Q: The target is a YbjN domain-containing protein from Sphingomonas.

Target sequence: MPRWSWLGAALLLGCAGAASAKDSQPCAKDMICASAPTTVGGAMIMAGYQGLIDTDGEGDPMIVSSAAGYKFYVYFYDCEQHKECASLQFSMRLTPSAPRDLTFVNKWNSEKRFAQMALTKEGDLRLTHDVSTIGGINRANFTDMVEWWSTMMGMLDTFMTANPPAAANATVPTPPVAKPKT

Starting minibinder: MSYGVFSEMDREELESFVREAFASLGGEYDDLVEELIEAFSDEELIEYLDAMAFLDREEKRKLGRRVLRIIEEDPDFAEEILEIVREIRAQ

Folding the sequences together gives this model.
Amino acid sequence: MPRWSWLGAALLLGCAGAASAKDSQPCAKDMICASAPTTVGGAMIMAGYQGLIDTDGEGDPMIVSSAAGYKFYVYFYDCEQHKECASLQFSMRLTPSAPRDLTFVNKWNSEKRFAQMALTKEGDLRLTHDVSTIGGINRANFTDMVEWWSTMMGMLDTFMTANPPAAANATVPTPPVAKPKT
Amino acid sequence: MSYGVFSEMDREELESFVREAFASLGGEYDDLVEELIEAFSDEELIEYLDAMAFLDREEKRKLGRRVLRIIEEDPDFAEEILEIVREIRAQ
């Protein structure tokens, strides 16, 4: 009786646990999980932010909230049929009064944490912070993360003022050089 | 608005969020927090938590301290606390 080969096959099947985009595990007690959107919304409300659960244009859960005078969204990602979501993205979009360039964006990203900045093709600034909730996030960790996100949104006006648009700085035509005296 | 967030939770989850609402005030108040939980139905816990959505962090702390004092001082604390949270929600 080849017990070794049978046990080996059983171990391989047992180790084939899916590294899945979705989160099919129940959300553990007192944890925050994208797979249980009300845990996310409740934790945000307790932290001082709006946390009403809505849906995005794809049908996935979404939260609309605000911090430091800015509207932001919490998108739920890595879902299966709009459920069992495994990750969150904090997201905010700003149309600056004057265009910004990639040097401005790189300066923000090199100096700030918890809110990555990108230029959209329309010239808007988009700030995001992505978080995996596989295994659950404890409430203190989640609250601290939201507070960091809020802090970065609160720095945005000061940062834009201190780093004026490159077009405003760069493109005054140089007057012609005066003719040399003979 | 928090509508639908807490109303979909079971009792154990509601109790967990109520305990969290008082956590920043210190663990010496845990017995009073359990008195509040014991006195409130599921619906009344939902009312308390829904009112939190109308408050900023400092206002939440002020409410929490006020509620703890009421529990200590008033044998009919449940009715008094519910009136306060219903007023907050009526704003």

A: Every structure and binding outcome here comes from a model, not a measurement.

Q: What does E8A in the binder do to binding?

A: Nothing notable; predicted binding holds steady. The binder's Glu8, in a loop, rests against the target's Thr38, while alanine only grazes it. That contact seems to contribute little here. The starting design remains the baseline.

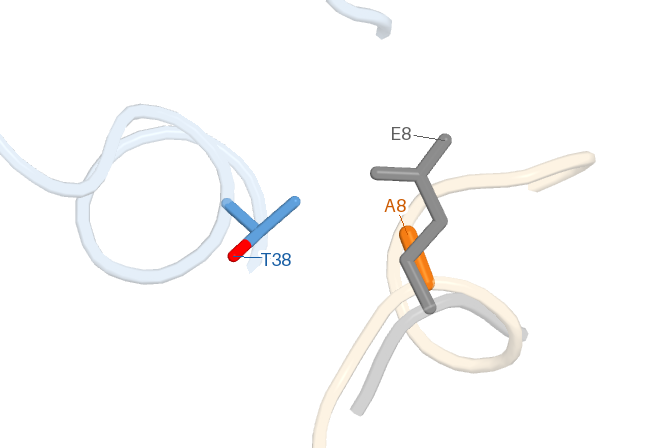
E8A beside target Thr38, with the old side chain gray, the new one orange and target residues blue. Only one of the repeated predictions is pictured each time, with dashes for its possible hydrogen bonds; a bond that most other predictions lack is treated as absent in the text.

Q: Do E13Q and A39E together leave binding unchanged?

A: No, predicted binding goes up. In the binder's first helix, Glu13 brushes the target's Thr39, and uncharged Gln13 brushes both Thr38 and Thr39. Position 39, in the binder's second helix, makes no lasting contact either way. These light touches don't explain the gain or show which change matters. Both enter the baseline.

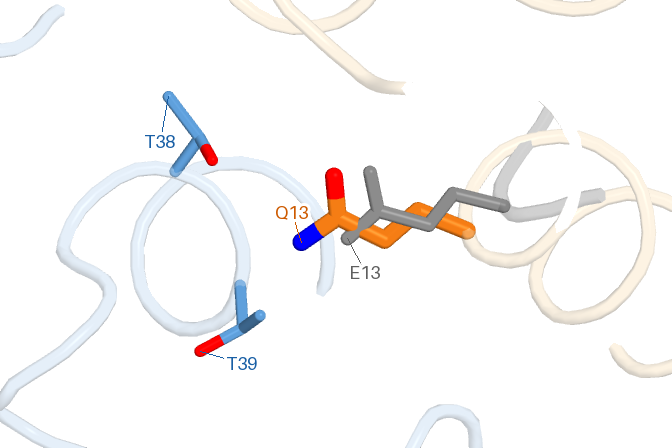
E13Q with target Thr38 and Thr39.

Q: Would Y3L help or hurt the interaction?

A: Neither, really, in the prediction. Tyrosine and leucine both lack a steady target contact at this binder loop position. The neighboring Ser2 leaves the target's Ile45 at no apparent cost. The baseline keeps Tyr3.

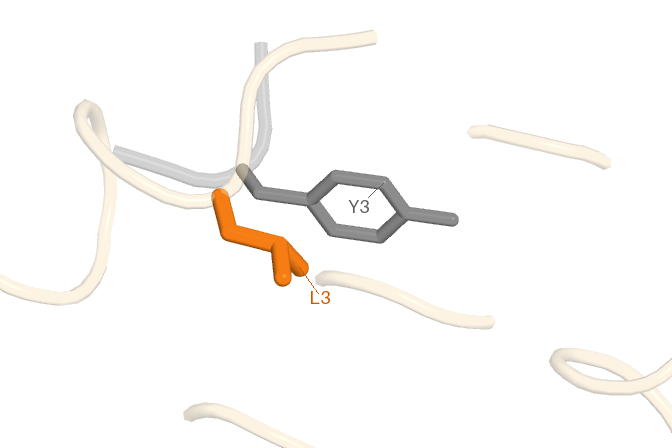
Y3L, with no target residue near enough to draw.

Q: How does predicted affinity respond to E20Q, A21F and K60V?

A: It falls sharply. In the baseline, the binder's Glu20 lies against target Arg139, Ala21 grazes target Met46, and Lys60, in the fourth helix, skims target Ile45, Met46 and Gly48. The variant cannot be placed reliably, so its contacts are unknown. Lost charges or the added bulk could be responsible. None is kept.

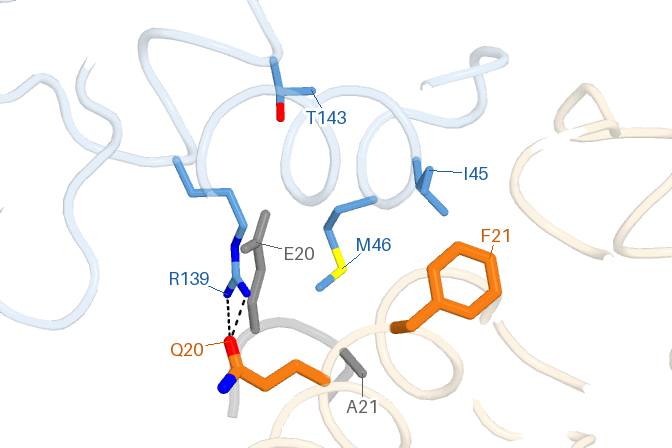
E20Q and A21F near target Ile45, Met46, Arg139 and Thr143.

Q: Is the M9F and K62E variant a gain, a loss or neutral?

A: A predicted gain. The binder's loop residue Phe9 sits on target Thr38, as methionine did, while position 62 stays off the target. The binder shifts: its Tyr3 and Val5 reach target Ile53, and its Glu8 hydrogen-bonds to Thr38. Binder Ser2, Glu12 and Ser16 lose contacts with target Ile45, Lys29 and Asp30, respectively. The rigid ring may reseat the loop, but the changes cannot be separated. Both join the baseline.

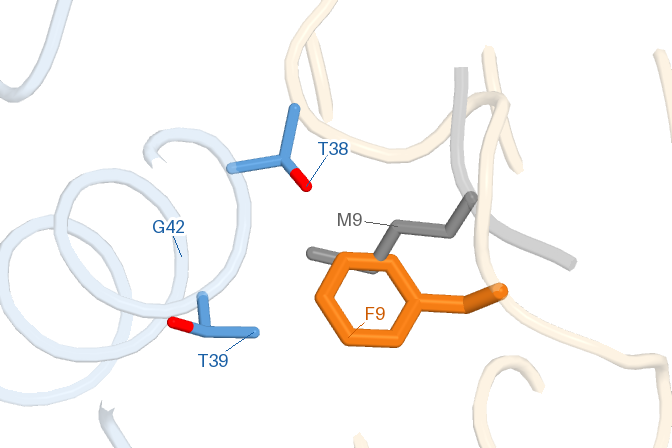
M9F with target Thr38, Thr39 and Gly42.

Q: Does A53V tend to improve or spoil binding?

A: It is predicted to spoil it badly. Like alanine, valine at this spot in the binder's third helix touches target Ile45 and Leu52. However, binder Tyr3 and Val5 leave target Ile53, and binder Arg57 loses its backbone hydrogen bond with target Gly48, despite new contacts elsewhere. The site probably has little room for a branched side chain. Ala53 stays.

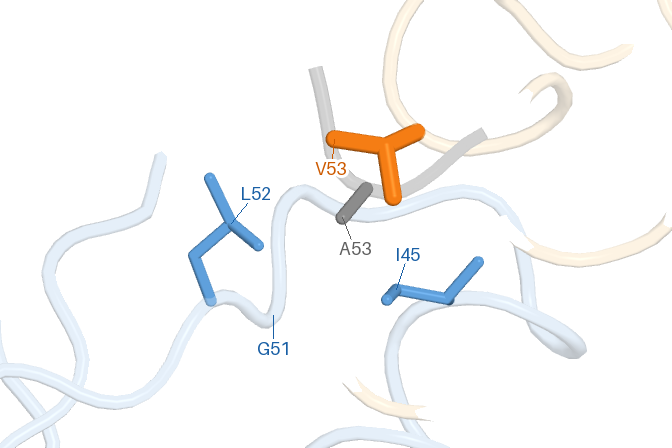
A53V with target Ile45, Gly51 and Leu52.

Q: What does F54Y do to binding?

A: It strengthens predicted binding. The binder's Phe54, in the third helix, leans on target Leu52. Tyrosine preserves that contact and adds a hydrogen bond involving the backbone, with target Gln50. A ring with a polar tip plausibly suits this loop, which offers both greasy and polar groups. Tyr54 enters the baseline.

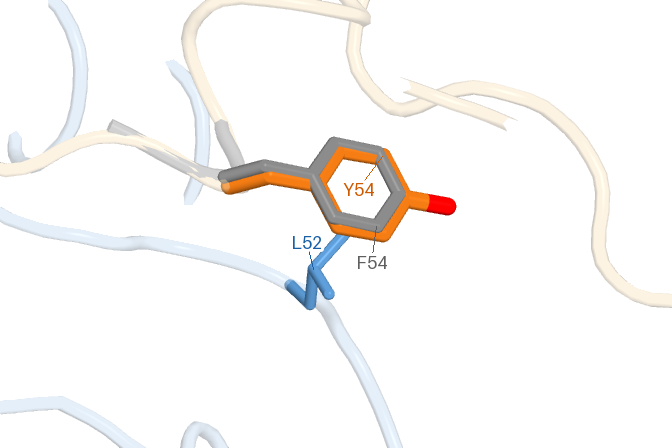
F54Y beside target Leu52.

Q: Do M52L and V67A leave binding unchanged?

A: No, predicted binding drops steeply. The binder's Leu52 meets target Ile45 just as methionine did, and binder Phe17 and Glu20 even gain contact with target Arg139. Position 67, in the fourth helix, has no steady target contact. The interface doesn't explain the loss, though shrinking Val67 might loosen the binder's own fold. The baseline stands.

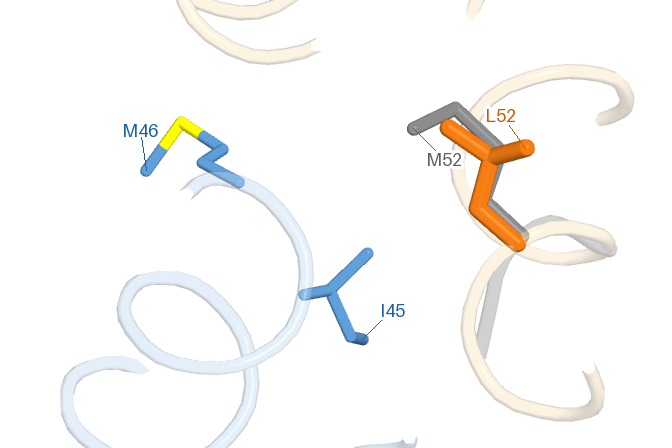
M52L with target Ile45 and Met46.

Q: Would Q13M with Y54F help or hurt?

A: Hurt, and heavily, by prediction. The binder's Gln13 now lies against target Lys29 and hydrogen-bonds to Asp30; methionine touches both but cannot supply that bond. Binder Phe54 loses tyrosine's hold on target Gln50 and Leu52, and binder Ala53 loses its backbone bond with target Gly51. Undoing the favorable F54Y probably contributes, while methionine's share is uncertain. Neither is kept.

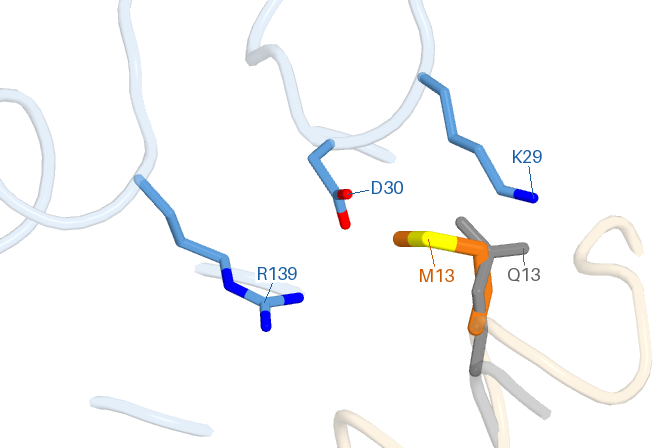
Q13M near target Lys29, Asp30 and Arg139.

Q: What happens to predicted affinity with Y3L, M52L and R61E?

A: It rises, for reasons the contacts don't reveal. Binder positions 3 and 61 make no steady target contact before or after, and binder Leu52 touches target Ile45 more lightly than methionine. Since M52L is tolerated here, V67A becomes the likelier cause of the earlier loss, although these companions could be compensating. All three go into the baseline.

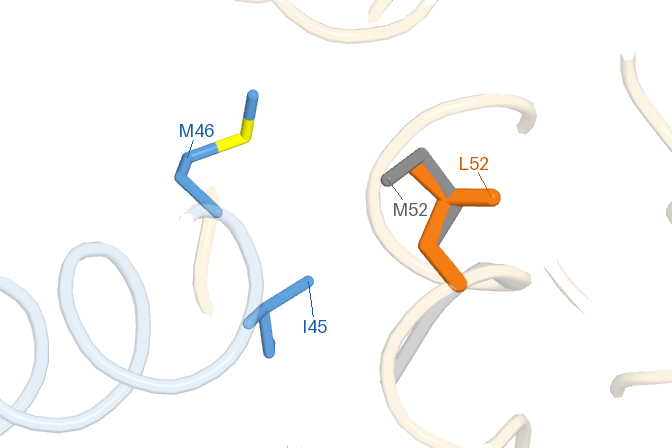
M52L beside target Ile45 and Met46.

Q: How would you label Q13E, L52Y and K60Q: gain, loss or neutral?

A: A large predicted loss. Binder Glu13 puts a negative charge beside target Asp30, where glutamine made a hydrogen bond. Binder Tyr52 reaches target Ile45 and Met46, but Gln60 gives up lysine's packing on target Ile45 and Gly48 and its bond to the Tyr49 backbone. Repulsion and lost anchoring may both matter. The baseline is unchanged.

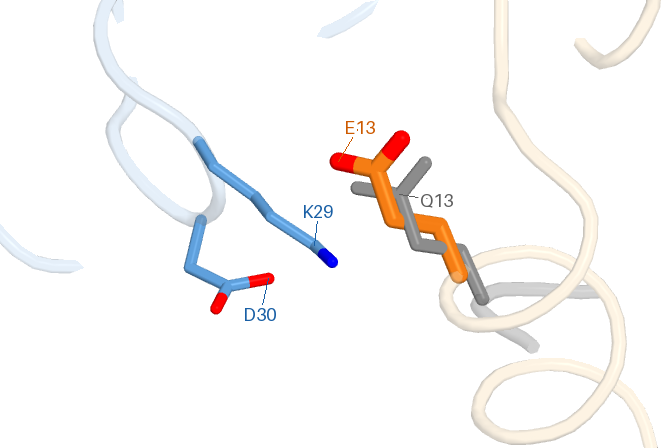
Q13E with target Lys29 and Asp30.

Q: Are E20Y and K60W likely to improve or spoil binding?

A: The model expects them to spoil it severely. Binder Tyr20 still touches target Met46 and Arg139, but lacks glutamate's salt bridge to the arginine. Binder Trp60 lies on target Met46 and Gly48 without lysine's bond to Tyr49. Binder Ala53 and Tyr54 lose their hydrogen bonds too. Aromatic bulk seems a poor trade for these polar links, and both changes are dropped.

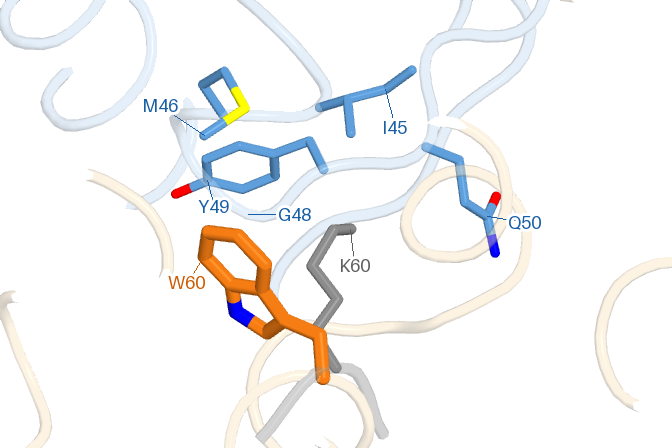
K60W with target Ile45, Met46, Gly48, Tyr49 and Gln50.

Q: What do Q13R and K60M do to binding?

A: They greatly weaken predicted binding. Binder Arg13 keeps contact with target Lys29 but makes no hydrogen bond to Asp30. Binder Met60, long like lysine but without its amine, only skims target Ile45 and Gly48 and misses the Tyr49 backbone. The bonds from binder Ala53 and Tyr54 vanish again. Either change could be responsible, and neither is kept.

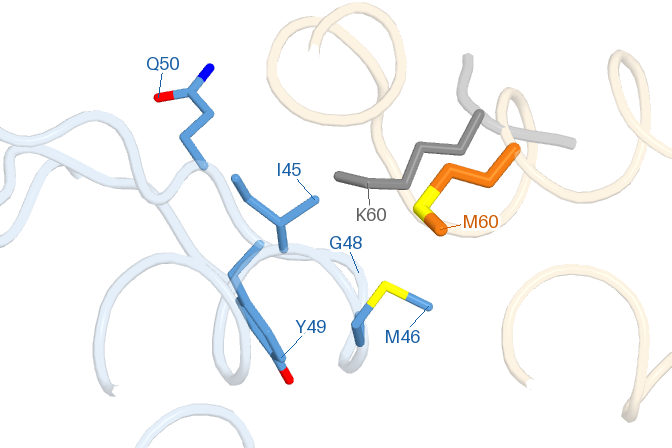
K60M near target Ile45, Met46, Gly48, Tyr49 and Gln50.

Q: Does binding stay the same with Q13N and F17W?

A: No, it goes far down in the prediction. Binder Asn13 retains an amide but is shorter, only brushing target Lys29 and Asp30. In the same helix, Trp17 spreads from phenylalanine's contact with target Met46 onto Gly42, Ala43 and Arg139. Meanwhile, binder Asp10 loses its salt bridge with Lys29, and Ala53 its bond with target Gly51. The larger ring may displace the binder, or the amide may fall short. The baseline holds.

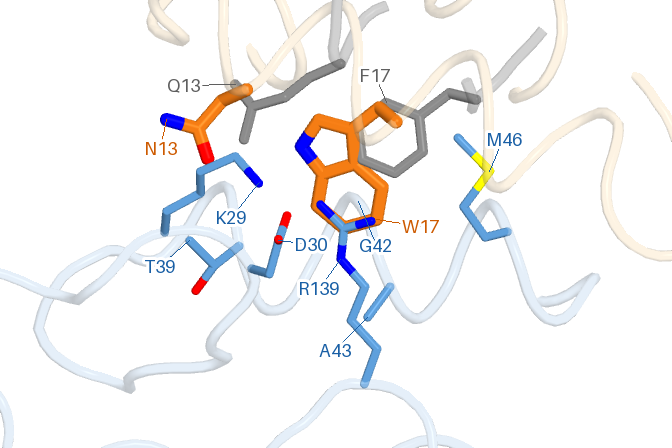
F17W and Q13N among target Lys29, Asp30, Gly42, Ala43, Met46 and Arg139.

Q: Would A53K help or hurt?

A: It is predicted to hurt a great deal. Binder Lys53 keeps alanine's contacts with target Ile45 and Leu52 and the backbone bond with Gly51, so the contacts give no explanation. Together with the valine result, this suggests a site that prefers a small side chain; a charge beside greasy residues may add to the cost. Ala53 remains.

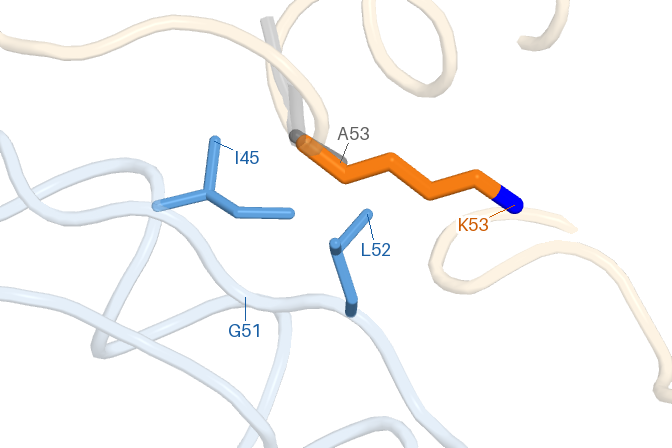
A53K with target Ile45, Gly51 and Leu52.

Q: Describe the effect of V5H and F9N on predicted affinity.

A: It plunges. In the baseline, binder Val5 nestles against target Thr38, Gly41, Ile45 and Ile53, while binder Phe9 covers Thr38. With both made polar, no dependable bound arrangement emerges. The loop probably needs its hydrophobic anchors, though their separate roles are unresolved. Both changes are discarded.

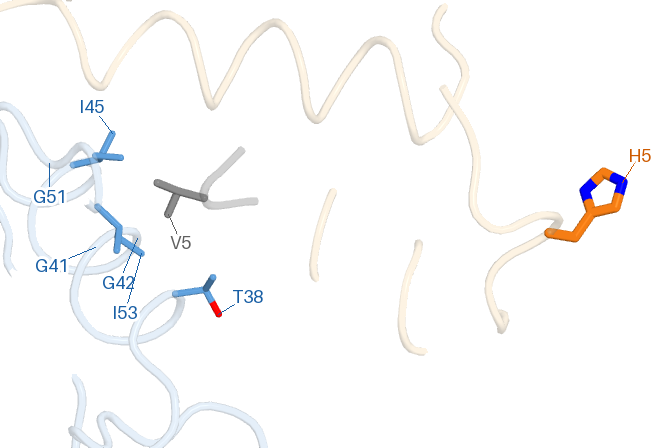
V5H, overlaid on the baseline's pose, near target Thr38, Gly41, Ile45 and Ile53.

Q: Is Q13R alone a gain, a loss or neutral?

A: A large predicted loss. Binder Arg13 still touches target Lys29, but glutamine's hydrogen bond to Asp30 disappears. Arginine might seem a natural partner for aspartate, yet its length and the nearby positive Lys29 may work against it. This change alone could account for the loss seen alongside K60M. Gln13 stays.

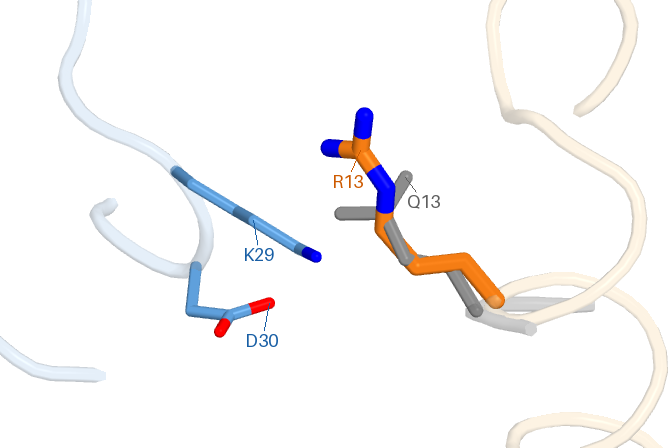
Q13R with target Lys29 and Asp30.

Q: Which design comes out best overall?

A: The last baseline, carrying Y3L, M9F, E13Q, A39E, M52L, F54Y, R61E and K62E. Its interface is confidently modelled, and its predicted binding is far better than the starting design's.

Final sequence: MSLGVFSEFDREQLESFVREAFASLGGEYDDLVEELIEEFSDEELIEYLDALAYLDREEKEELGRRVLRIIEEDPDFAEEILEIVREIRAQ

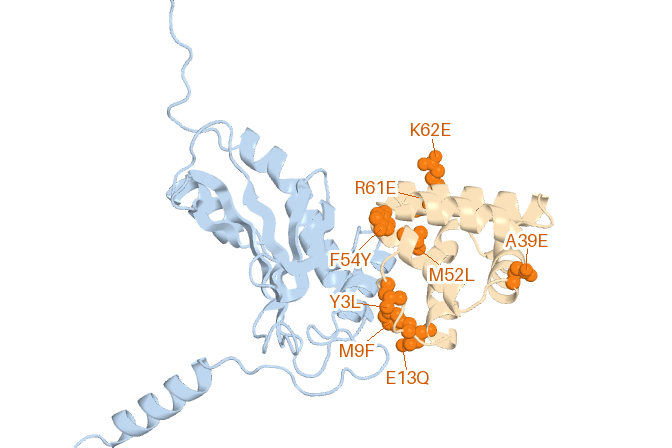
The final complex, with the target pale blue, the binder pale orange and side chains that differ from the start as orange spheres.

Q: What does this target want from a binder?

A: The predictions favor hydrophobic cover for the target helix running through Thr38, Ile45 and Met46, supplied by the binder's Val5, Phe6, Phe9 and Phe17. Beside target Leu52, they favor a small residue at binder position 53 and tyrosine at 54, both supported by single changes. Binder position 13 does best with glutamine, a neutral amide long enough to reach target Asp30.

Charged binder residues complete the modelled interface: Asp10 and Glu12 pair with target Lys29, Glu20 with Arg139, and Arg57 with Glu147, while Lys60 bonds to the target's Tyr49 backbone. Their individual worth is less certain, since none is changed alone.

The predictions argue against enlarging binder position 53 or putting arginine at 13. More tentatively, they disfavor making 5 and 9 polar, enlarging 17, shrinking 67, or replacing Glu20 and Lys60. Added contact does not reliably help, especially when the hydrogen bonds to the target's loops are lost.